# Reshaping a minibinder for a MaoC-like protein

The starting design is a helical minibinder of 91 residues that sits against loops and short helical stretches of a MaoC-like domain-containing protein from Nocardiaceae. All structures and binding outcomes here are predictions from modelled complexes, not measurements.

Target sequence: MTASTTTSTTVASPADLLTYVGKPLGTSRWRHITQPDVDQFAKATGDEQWIHVDVERAKTGPFGGTIAHGYMTLSLVAPLFDDILKVENLGMGVNYGLNKTRFPAPVPVGSRVRLSATVANAEEIKGGVQIVASITIEREGGDKPVCIAEAVLRYYD

Starting binder: MTKLEELKRFFSKEFKSPEELVGEILGQVLQFDFDDSYKELFEAVFEVLKEEYGLSKEEIFEIFYDALLRLLDEEEAEEVFEILEKMYDER

Predicted complex (target, then binder):
Amino acid sequence: MTASTTTSTTVASPADLLTYVGKPLGTSRWRHITQPDVDQFAKATGDEQWIHVDVERAKTGPFGGTIAHGYMTLSLVAPLFDDILKVENLGMGVNYGLNKTRFPAPVPVGSRVRLSATVANAEEIKGGVQIVASITIEREGGDKPVCIAEAVLRYYD
Amino acid sequence: MTKLEELKRFFSKEFKSPEELVGEILGQVLQFDFDDSYKELFEAVFEVLKEEYGLSKEEIFEIFYDALLRLLDEEEAEEVFEILEKMYDER
Repeated sequence: MTASTTTSTTVASPADLLTYVGKPLGTSRWRHITQPDVDQFAKATGDEQWIHVDVERAKTGPFGGTIAHGYMTLSLVAPLFDDILKVENLGMGVNYGLNKTRFPAPVPVGSRVRLSATVANAEEIKGGVQIVASITIEREGGDKPVCIAEAVLRYYD
Repeated sequence: MTKLEELKRFFSKEFKSPEELVGEILGQVLQFDFDDSYKELFEAVFEVLKEEYGLSKEEIFEIFYDALLRLLDEEEAEEVFEILEKMYDER
């Protein structure tokens, strides 16, 4: 039994992120992927394919059970990124966009996933700093990421 | 019941034709990177196609190739086809 392995980076201001290009930011907590959460996502988006929501049918299907939507896994970037980067003296943080996203492996419902990230790029913008974070979401016990993404994040003074 | 037997029963029950079975399973799997981790899954598909539909290897792989071309570009389809053929030949 081990304690949480969350690691994080704290910077004194948005400007300090300019010095983090190429550096890892940390690793988030594990997030448990549950059927109720997947059901809510399916209902909210209208993506109610049986591989996500039909537990009985999925048990004998190609994945041995239901799987989370790739887009649900991607949506976890926002809450999990808060575990790994704290920006002090921050006016506002904005999830500005994404560049590239892939889903190399499925996420079986019941799995735990966690996020890690590295700063791929950082640049000064009017009123703050923009970074590109190279994000990996991994599944506990998996050997391939379940999501890889480039998140574009803005931090304003 | 073994995992293989469970998959075979599911496939026989859920799909009306070889084309439907192959297309659905490939469509689900190809959302993700394709590699030999799906070997057991495709063993079940191959066995249903041979045992229940009486298909030869050539007929099976015509169906797979047609489905792959609907789902992937030609270069990607050829890569996956080679992996599937290796799976078939090594069983």

On the binder's first helix, F10 rests against target W50, R57, T60 and G61, while E14 forms a salt bridge with target R57. Binder I25 and L41 meet target P62, and binder Q28 lies against target I51 and F63.

In the loop after the binder's second helix, F32 nestles among target F63, I67, P104, A105 and P106. Binder D33 pairs with target R102 and shares a backbone hydrogen bond with target P104, while binder D35 pairs with target K144.

Each mutant is built from, and compared with, the best design so far, called the incumbent.

## The first helix and the central patch

Q: What does L7S + Q31M do?

A: Predicted affinity is about unchanged, and the starting design stays. Binder L7 only grazes target T60 and G61, and serine still grazes T60. Either side chain at binder position 31 brushes target I51 and F103, so both positions appear peripheral.

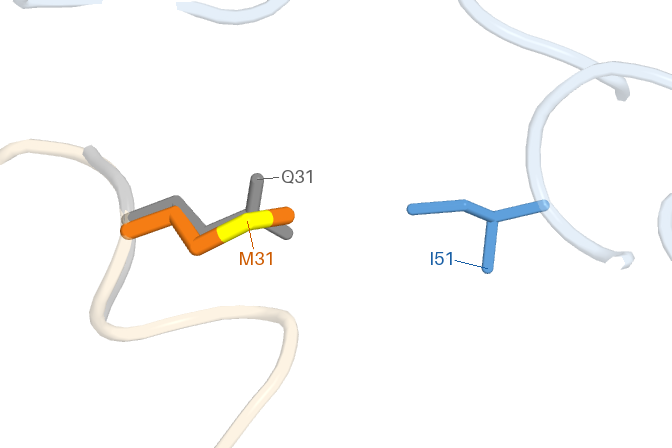
Q31M beside target I51, with the old side chain gray, the new one orange and the target blue. The close-ups each come from a single predicted structure, whose polar contacts are dashed; a bond that most other predictions lack is treated as absent in the text.

Q: How does F10H + E14Y fare?

A: Predicted affinity rises sharply, and this mutant becomes the incumbent. Histidine keeps phenylalanine's neighbours and adds hydrogen bonds to target T60 and the backbone of target R57. Tyrosine trades the salt bridge for packing against that arginine. Rings with polar groups plausibly suit this partly polar surface, though neither substitution can be credited alone.

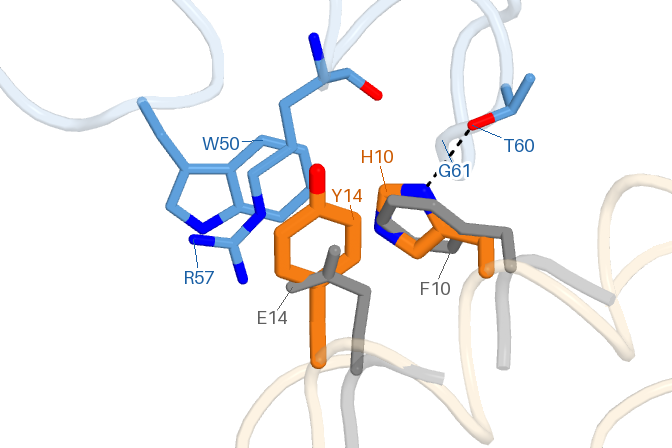
F10H + E14Y with target W50, R57, T60 and G61.

Q: What follows from Y14R + Q28R + D35V?

A: Predicted affinity falls steeply, and the incumbent stays. No reliable bound arrangement emerges, so any explanation rests on the old contacts. One arginine would face the like-charged target R57, another would approach hydrophobic target I51 and F63, and valine cannot form the salt bridge to target K144.

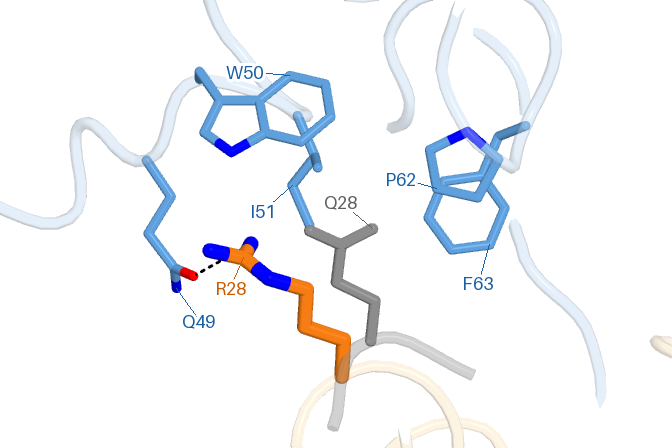
Q28R with target W50, I51, P62 and F63.

Q: And Y14D + F32R?

A: The modelled interaction gets much weaker, so neither substitution is kept. The binder cannot be placed with confidence. Aspartate might pair with target R57 but gives up the tyrosine ring, and arginine probably suits the nonpolar surroundings of binder F32 poorly.

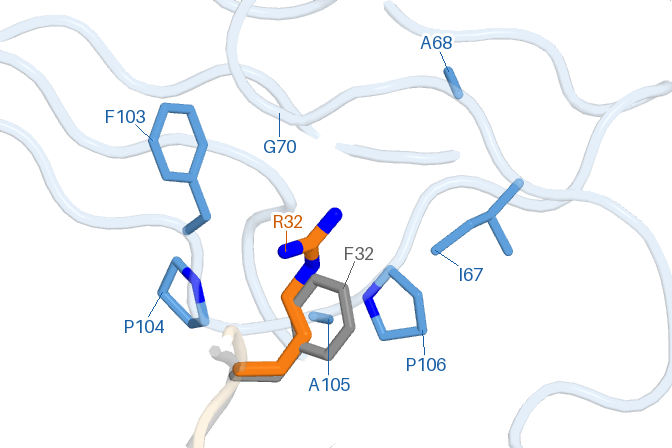
F32R with target I67, F103, P104, A105 and P106.

Q: What is the effect of F15S + L41W?

A: Predicted affinity decreases greatly, leaving the incumbent in place. Serine loses light contact with target W50 and R57, while tryptophan extends from target P62 to G61. Binder E24 and V29 gain contacts, but binder H10 loses target W50, G61 and its hydrogen bond to R57. The bulky tryptophan may shift how the binder sits.

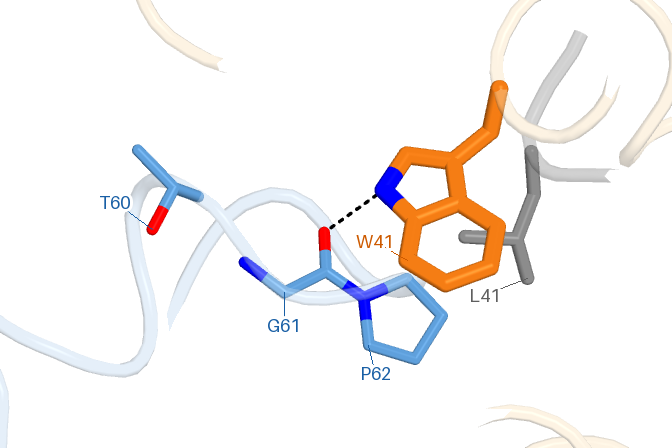
L41W with target T60, G61 and P62.

Q: How does L7N + Y14Q compare?

A: The modelled interaction gets far weaker, and the mutant is dropped. Asparagine makes no lasting contact, and glutamine only skims target R57 and T60. Although binder Q28 reaches target P62, binder H10 loses its hold on target W50 and R57. This suggests that the residues flanking the histidine help to seat it.

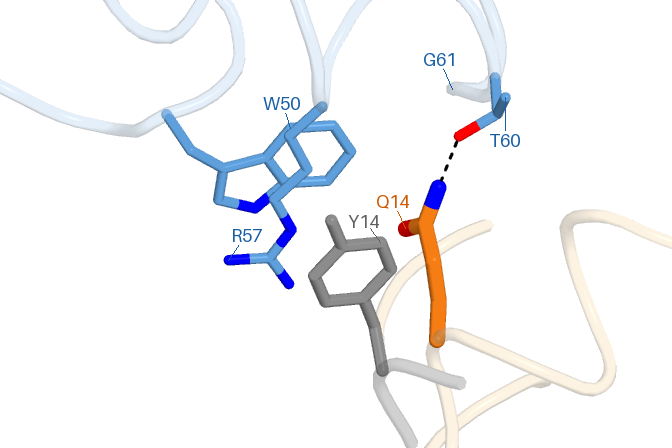
Y14Q with target W50, R57, T60 and G61.

## Around the target's G61–F63 loop

Q: What happens with K3R + L41I + E43D?

A: Predicted affinity increases, and all three substitutions carry forward. Where lysine had no stable partner, binder R3 hydrogen-bonds to the backbone of target G61 and P62. Binder I41 keeps the contact with target P62, binder I25 largely loses it, and binder position 43 remains unengaged. Arginine's ability to donate hydrogen bonds to backbone carbonyls is a plausible cause, but it is not tested alone.

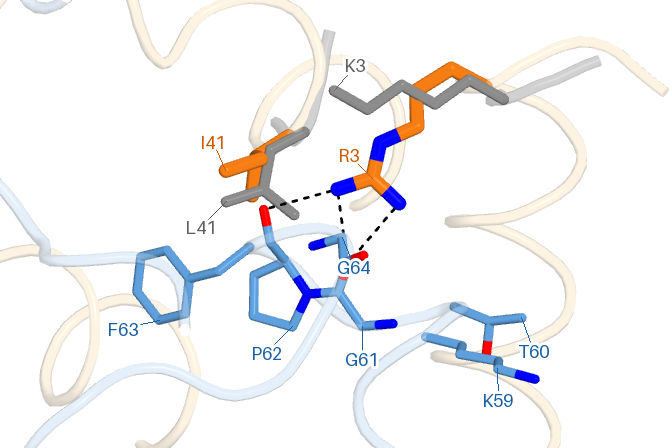
K3R + L41I with target T60, G61, P62 and F63.

Q: Where does F15Y + I83M lead?

A: Predicted affinity holds roughly level, so the incumbent remains. Tyrosine, like phenylalanine, only brushes target W50 and R57, and binder position 83 has no persistent contact before or after.

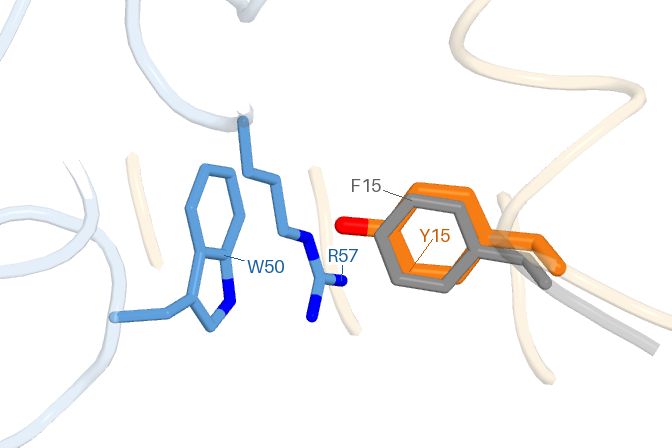
F15Y with target W50 and R57.

Q: What about L7N + Q28E?

A: Predicted affinity falls sharply, and the pair is discarded. Glutamate stays against target I51 and F63 and adds a hydrogen bond to target Q49, while asparagine loses leucine's light contacts. Binder I25, V29 and Y38 gain packing, but binder R3 loses its hydrogen bonds and binder H10 leaves target W50. The new contacts apparently cannot offset a loosened first helix or a charge beside nonpolar residues.

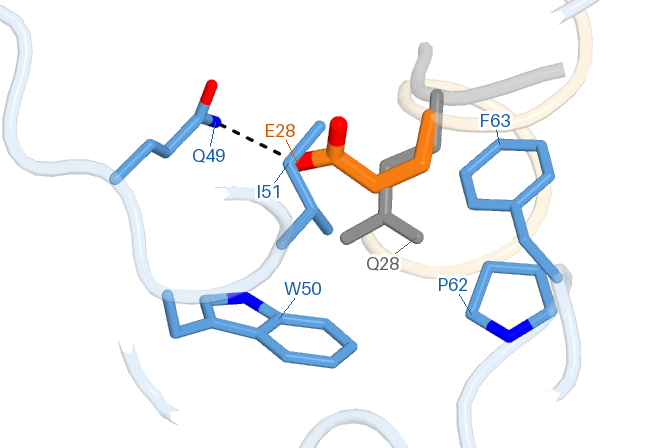
Q28E with target Q49, I51 and F63.

Q: How does H10M + Q28V turn out?

A: The modelled interaction gets much weaker, and the incumbent stands. Both new side chains keep the old neighbours, and binder L7 settles against target G61. Methionine, however, lacks histidine's hydrogen bonds to target R57 and T60. That is the likeliest cost, though valine may contribute.

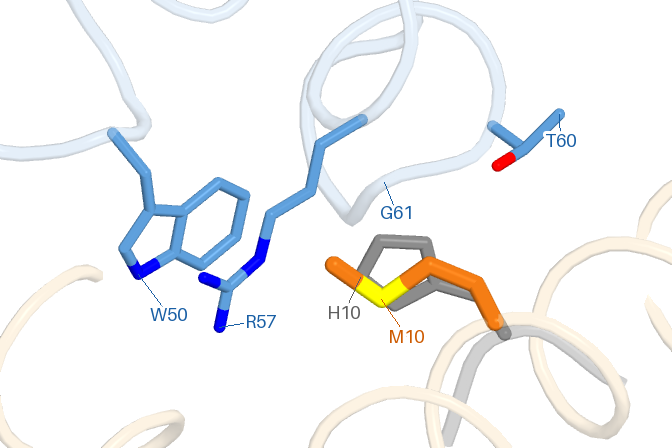
H10M with target W50, R57, T60 and G61.

Q: What comes of E6W + Q28M?

A: Predicted affinity decreases steeply, so neither is retained. Binder position 6 moves from target T60 to K59, and methionine adds target W50 and P62 to glutamine's contacts. Binder V29 and Y38 also gain packing. Meanwhile binder H10 loses packing against target W50 and R57, and binder R3 its bond to target P62. Added contact again seems to come at the first helix's expense.

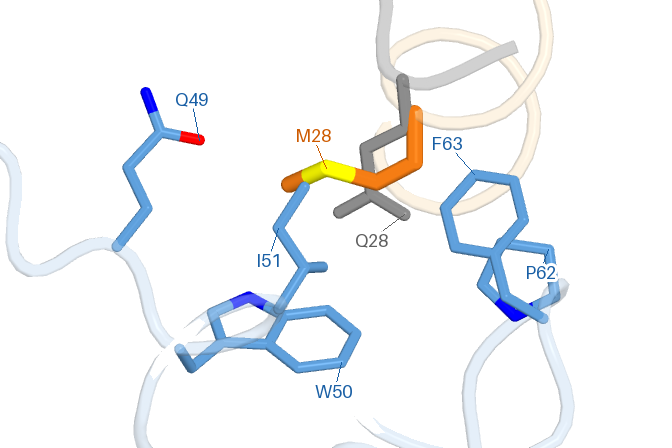
Q28M with target W50, I51, P62 and F63.

## The binder loop at position 32

Q: What does Q28E + F32W + S37N do?

A: Predicted affinity falls a long way, and the incumbent is unchanged. Glutamate keeps glutamine's neighbours, tryptophan exchanges target P104 for F103, and asparagine just reaches target D143 and K144. These modest contact changes do not explain so large a loss, although partly burying a charge could matter.

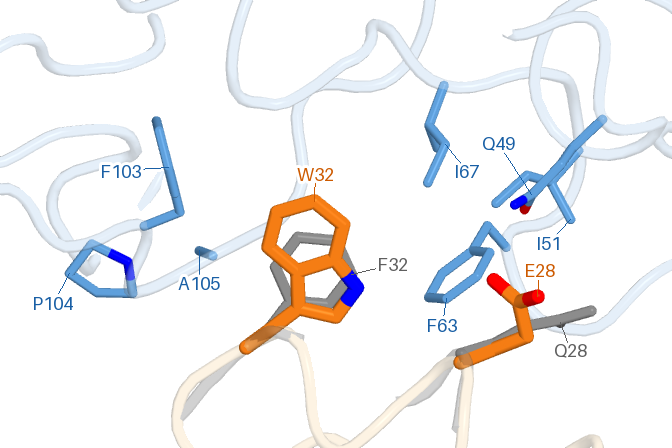
F32W + Q28E with target I51, F63, I67, F103 and P104.

Q: How does L7M + I25T + F32Y fare?

A: The modelled interaction gets weaker, and the mutant is set aside. Methionine keeps leucine's glancing contacts, threonine loses a faint one with target P62, and tyrosine gives up target I67. The added hydroxyl may fit this nonpolar site less well, but its effect is not isolated.

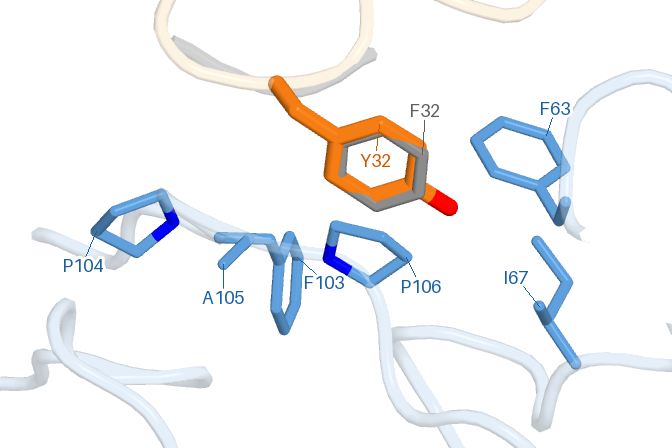
F32Y with target F63, I67, P104, A105 and P106.

## The helices facing target W50 to P62

Q: What is the result of Y14I + Q31I?

A: Predicted affinity decreases sharply, and the incumbent stays. The complex is too uncertain to supply new contacts. Since binder Q31 is peripheral and accepted methionine earlier, losing the ring against target R57 is the more likely cause.

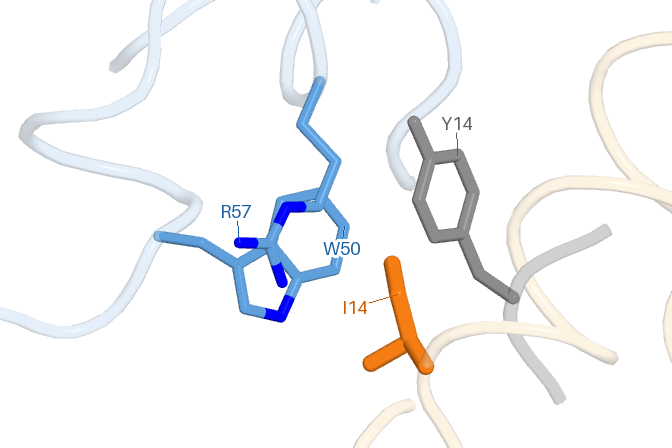
Y14I with target W50 and R57.

Q: And E6K + Y14H?

A: Predicted affinity falls, so the pair is not kept. Histidine still lies against target R57, but lysine only grazes target T60, where glutamate rested, and binder R3 loses its bond to target G61. The loss is milder than in the mutants that replace binder Y14 with a nonaromatic residue, consistent with a preference for a ring.

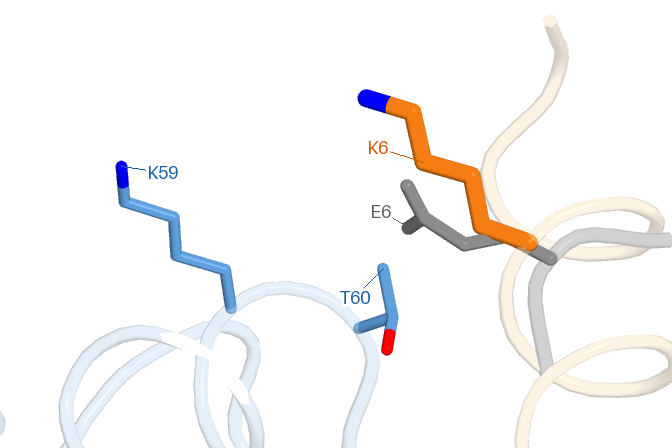
E6K with target K59 and T60.

Q: What happens with S12R + Q28I?

A: The modelled interaction gets stronger, making this mutant the incumbent. Binder position 12 has no steady partner in either form. Isoleucine retains target I51 and F63 and adds W50 without displacing binder H10. Its shape may suit this hydrophobic patch, since valine does not reach target W50 and methionine does so with the first helix disturbed. Each came with another substitution, so the comparison is tentative.

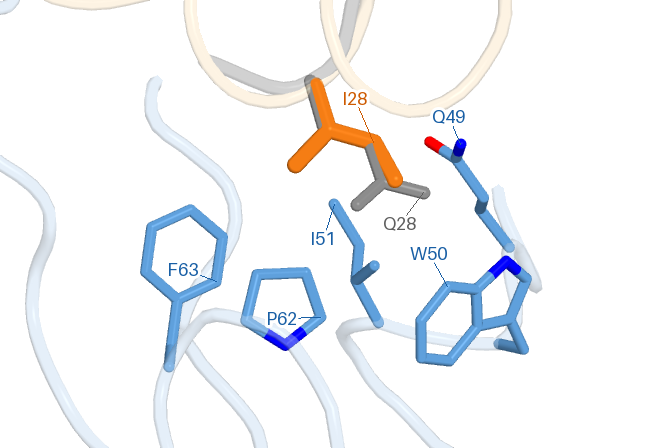
Q28I with target W50, I51 and F63.

Q: How does R3Y + E6I compare?

A: Predicted affinity falls greatly, and the incumbent holds. Tyrosine lies along target T60, G61 and P62, replacing arginine's hydrogen bonds with a bond to the T60 backbone. Isoleucine keeps glutamate's contact with target T60. Binder Y14 and E24 gain contacts, but binder H10 loses its packing against target W50 and R57 and its bond to T60, suggesting a shifted helix.

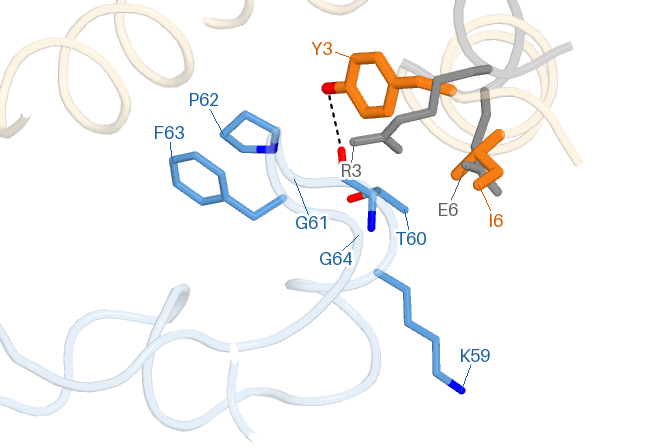
R3Y + E6I with target K59, T60, G61 and P62.

Q: What about E6I + R9A?

A: Predicted affinity is essentially unchanged, so the incumbent remains. Isoleucine again rests against target T60, binder position 9 stays unengaged, and binder L7 moves closer to target G61. Because E6I is tolerated here, R3Y probably drove the previous loss.

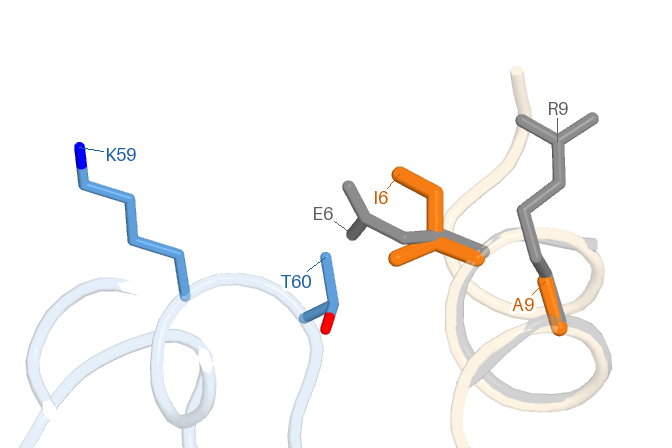
E6I + R9A with target K59 and T60.

## The interface as a whole

The best design carries K3R + F10H + S12R + E14Y + Q28I + L41I + E43D. Its predicted affinity is far above that of the start, and its interface is modelled with confidence.

Final binder: MTRLEELKRHFRKYFKSPEELVGEILGIVLQFDFDDSYKEIFDAVFEVLKEEYGLSKEEIFEIFYDALLRLLDEEEAEEVFEILEKMYDER

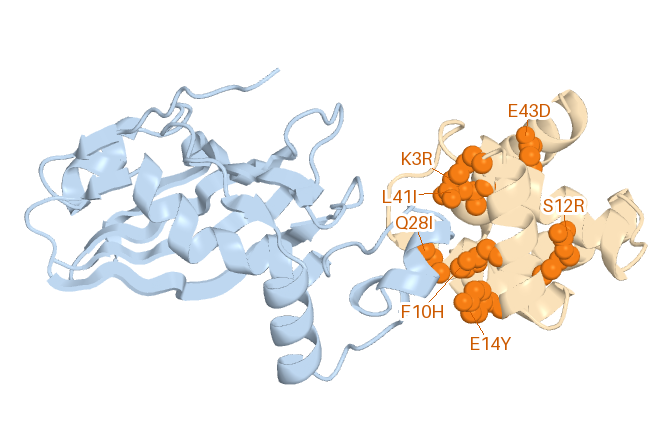
The final complex, with the target pale blue, the binder pale orange and side chains that differ from the start as orange spheres.

The predictions favor a first helix held by hydrogen bonds as well as packing. That means histidine at binder position 10, bonding to target R57 and T60; tyrosine at 14, lying against target R57; and arginine at 3, reaching the backbone of target G61 and P62.

On the nonpolar surface, they favor isoleucine at binder position 28 against target W50, I51 and F63, phenylalanine at 32, and leucine or isoleucine at 41. Binder D33 and D35 supply salt bridges to target R102 and K144, although neither is tested alone.

Mutants with charge at binder positions 28 or 32, larger rings at 32, tryptophan at 6 or 41, or no ring at 14 in place of tyrosine all lose predicted affinity, always alongside other substitutions. Above all, the predictions disfavor gaining contacts elsewhere at the cost of unseating binder H10.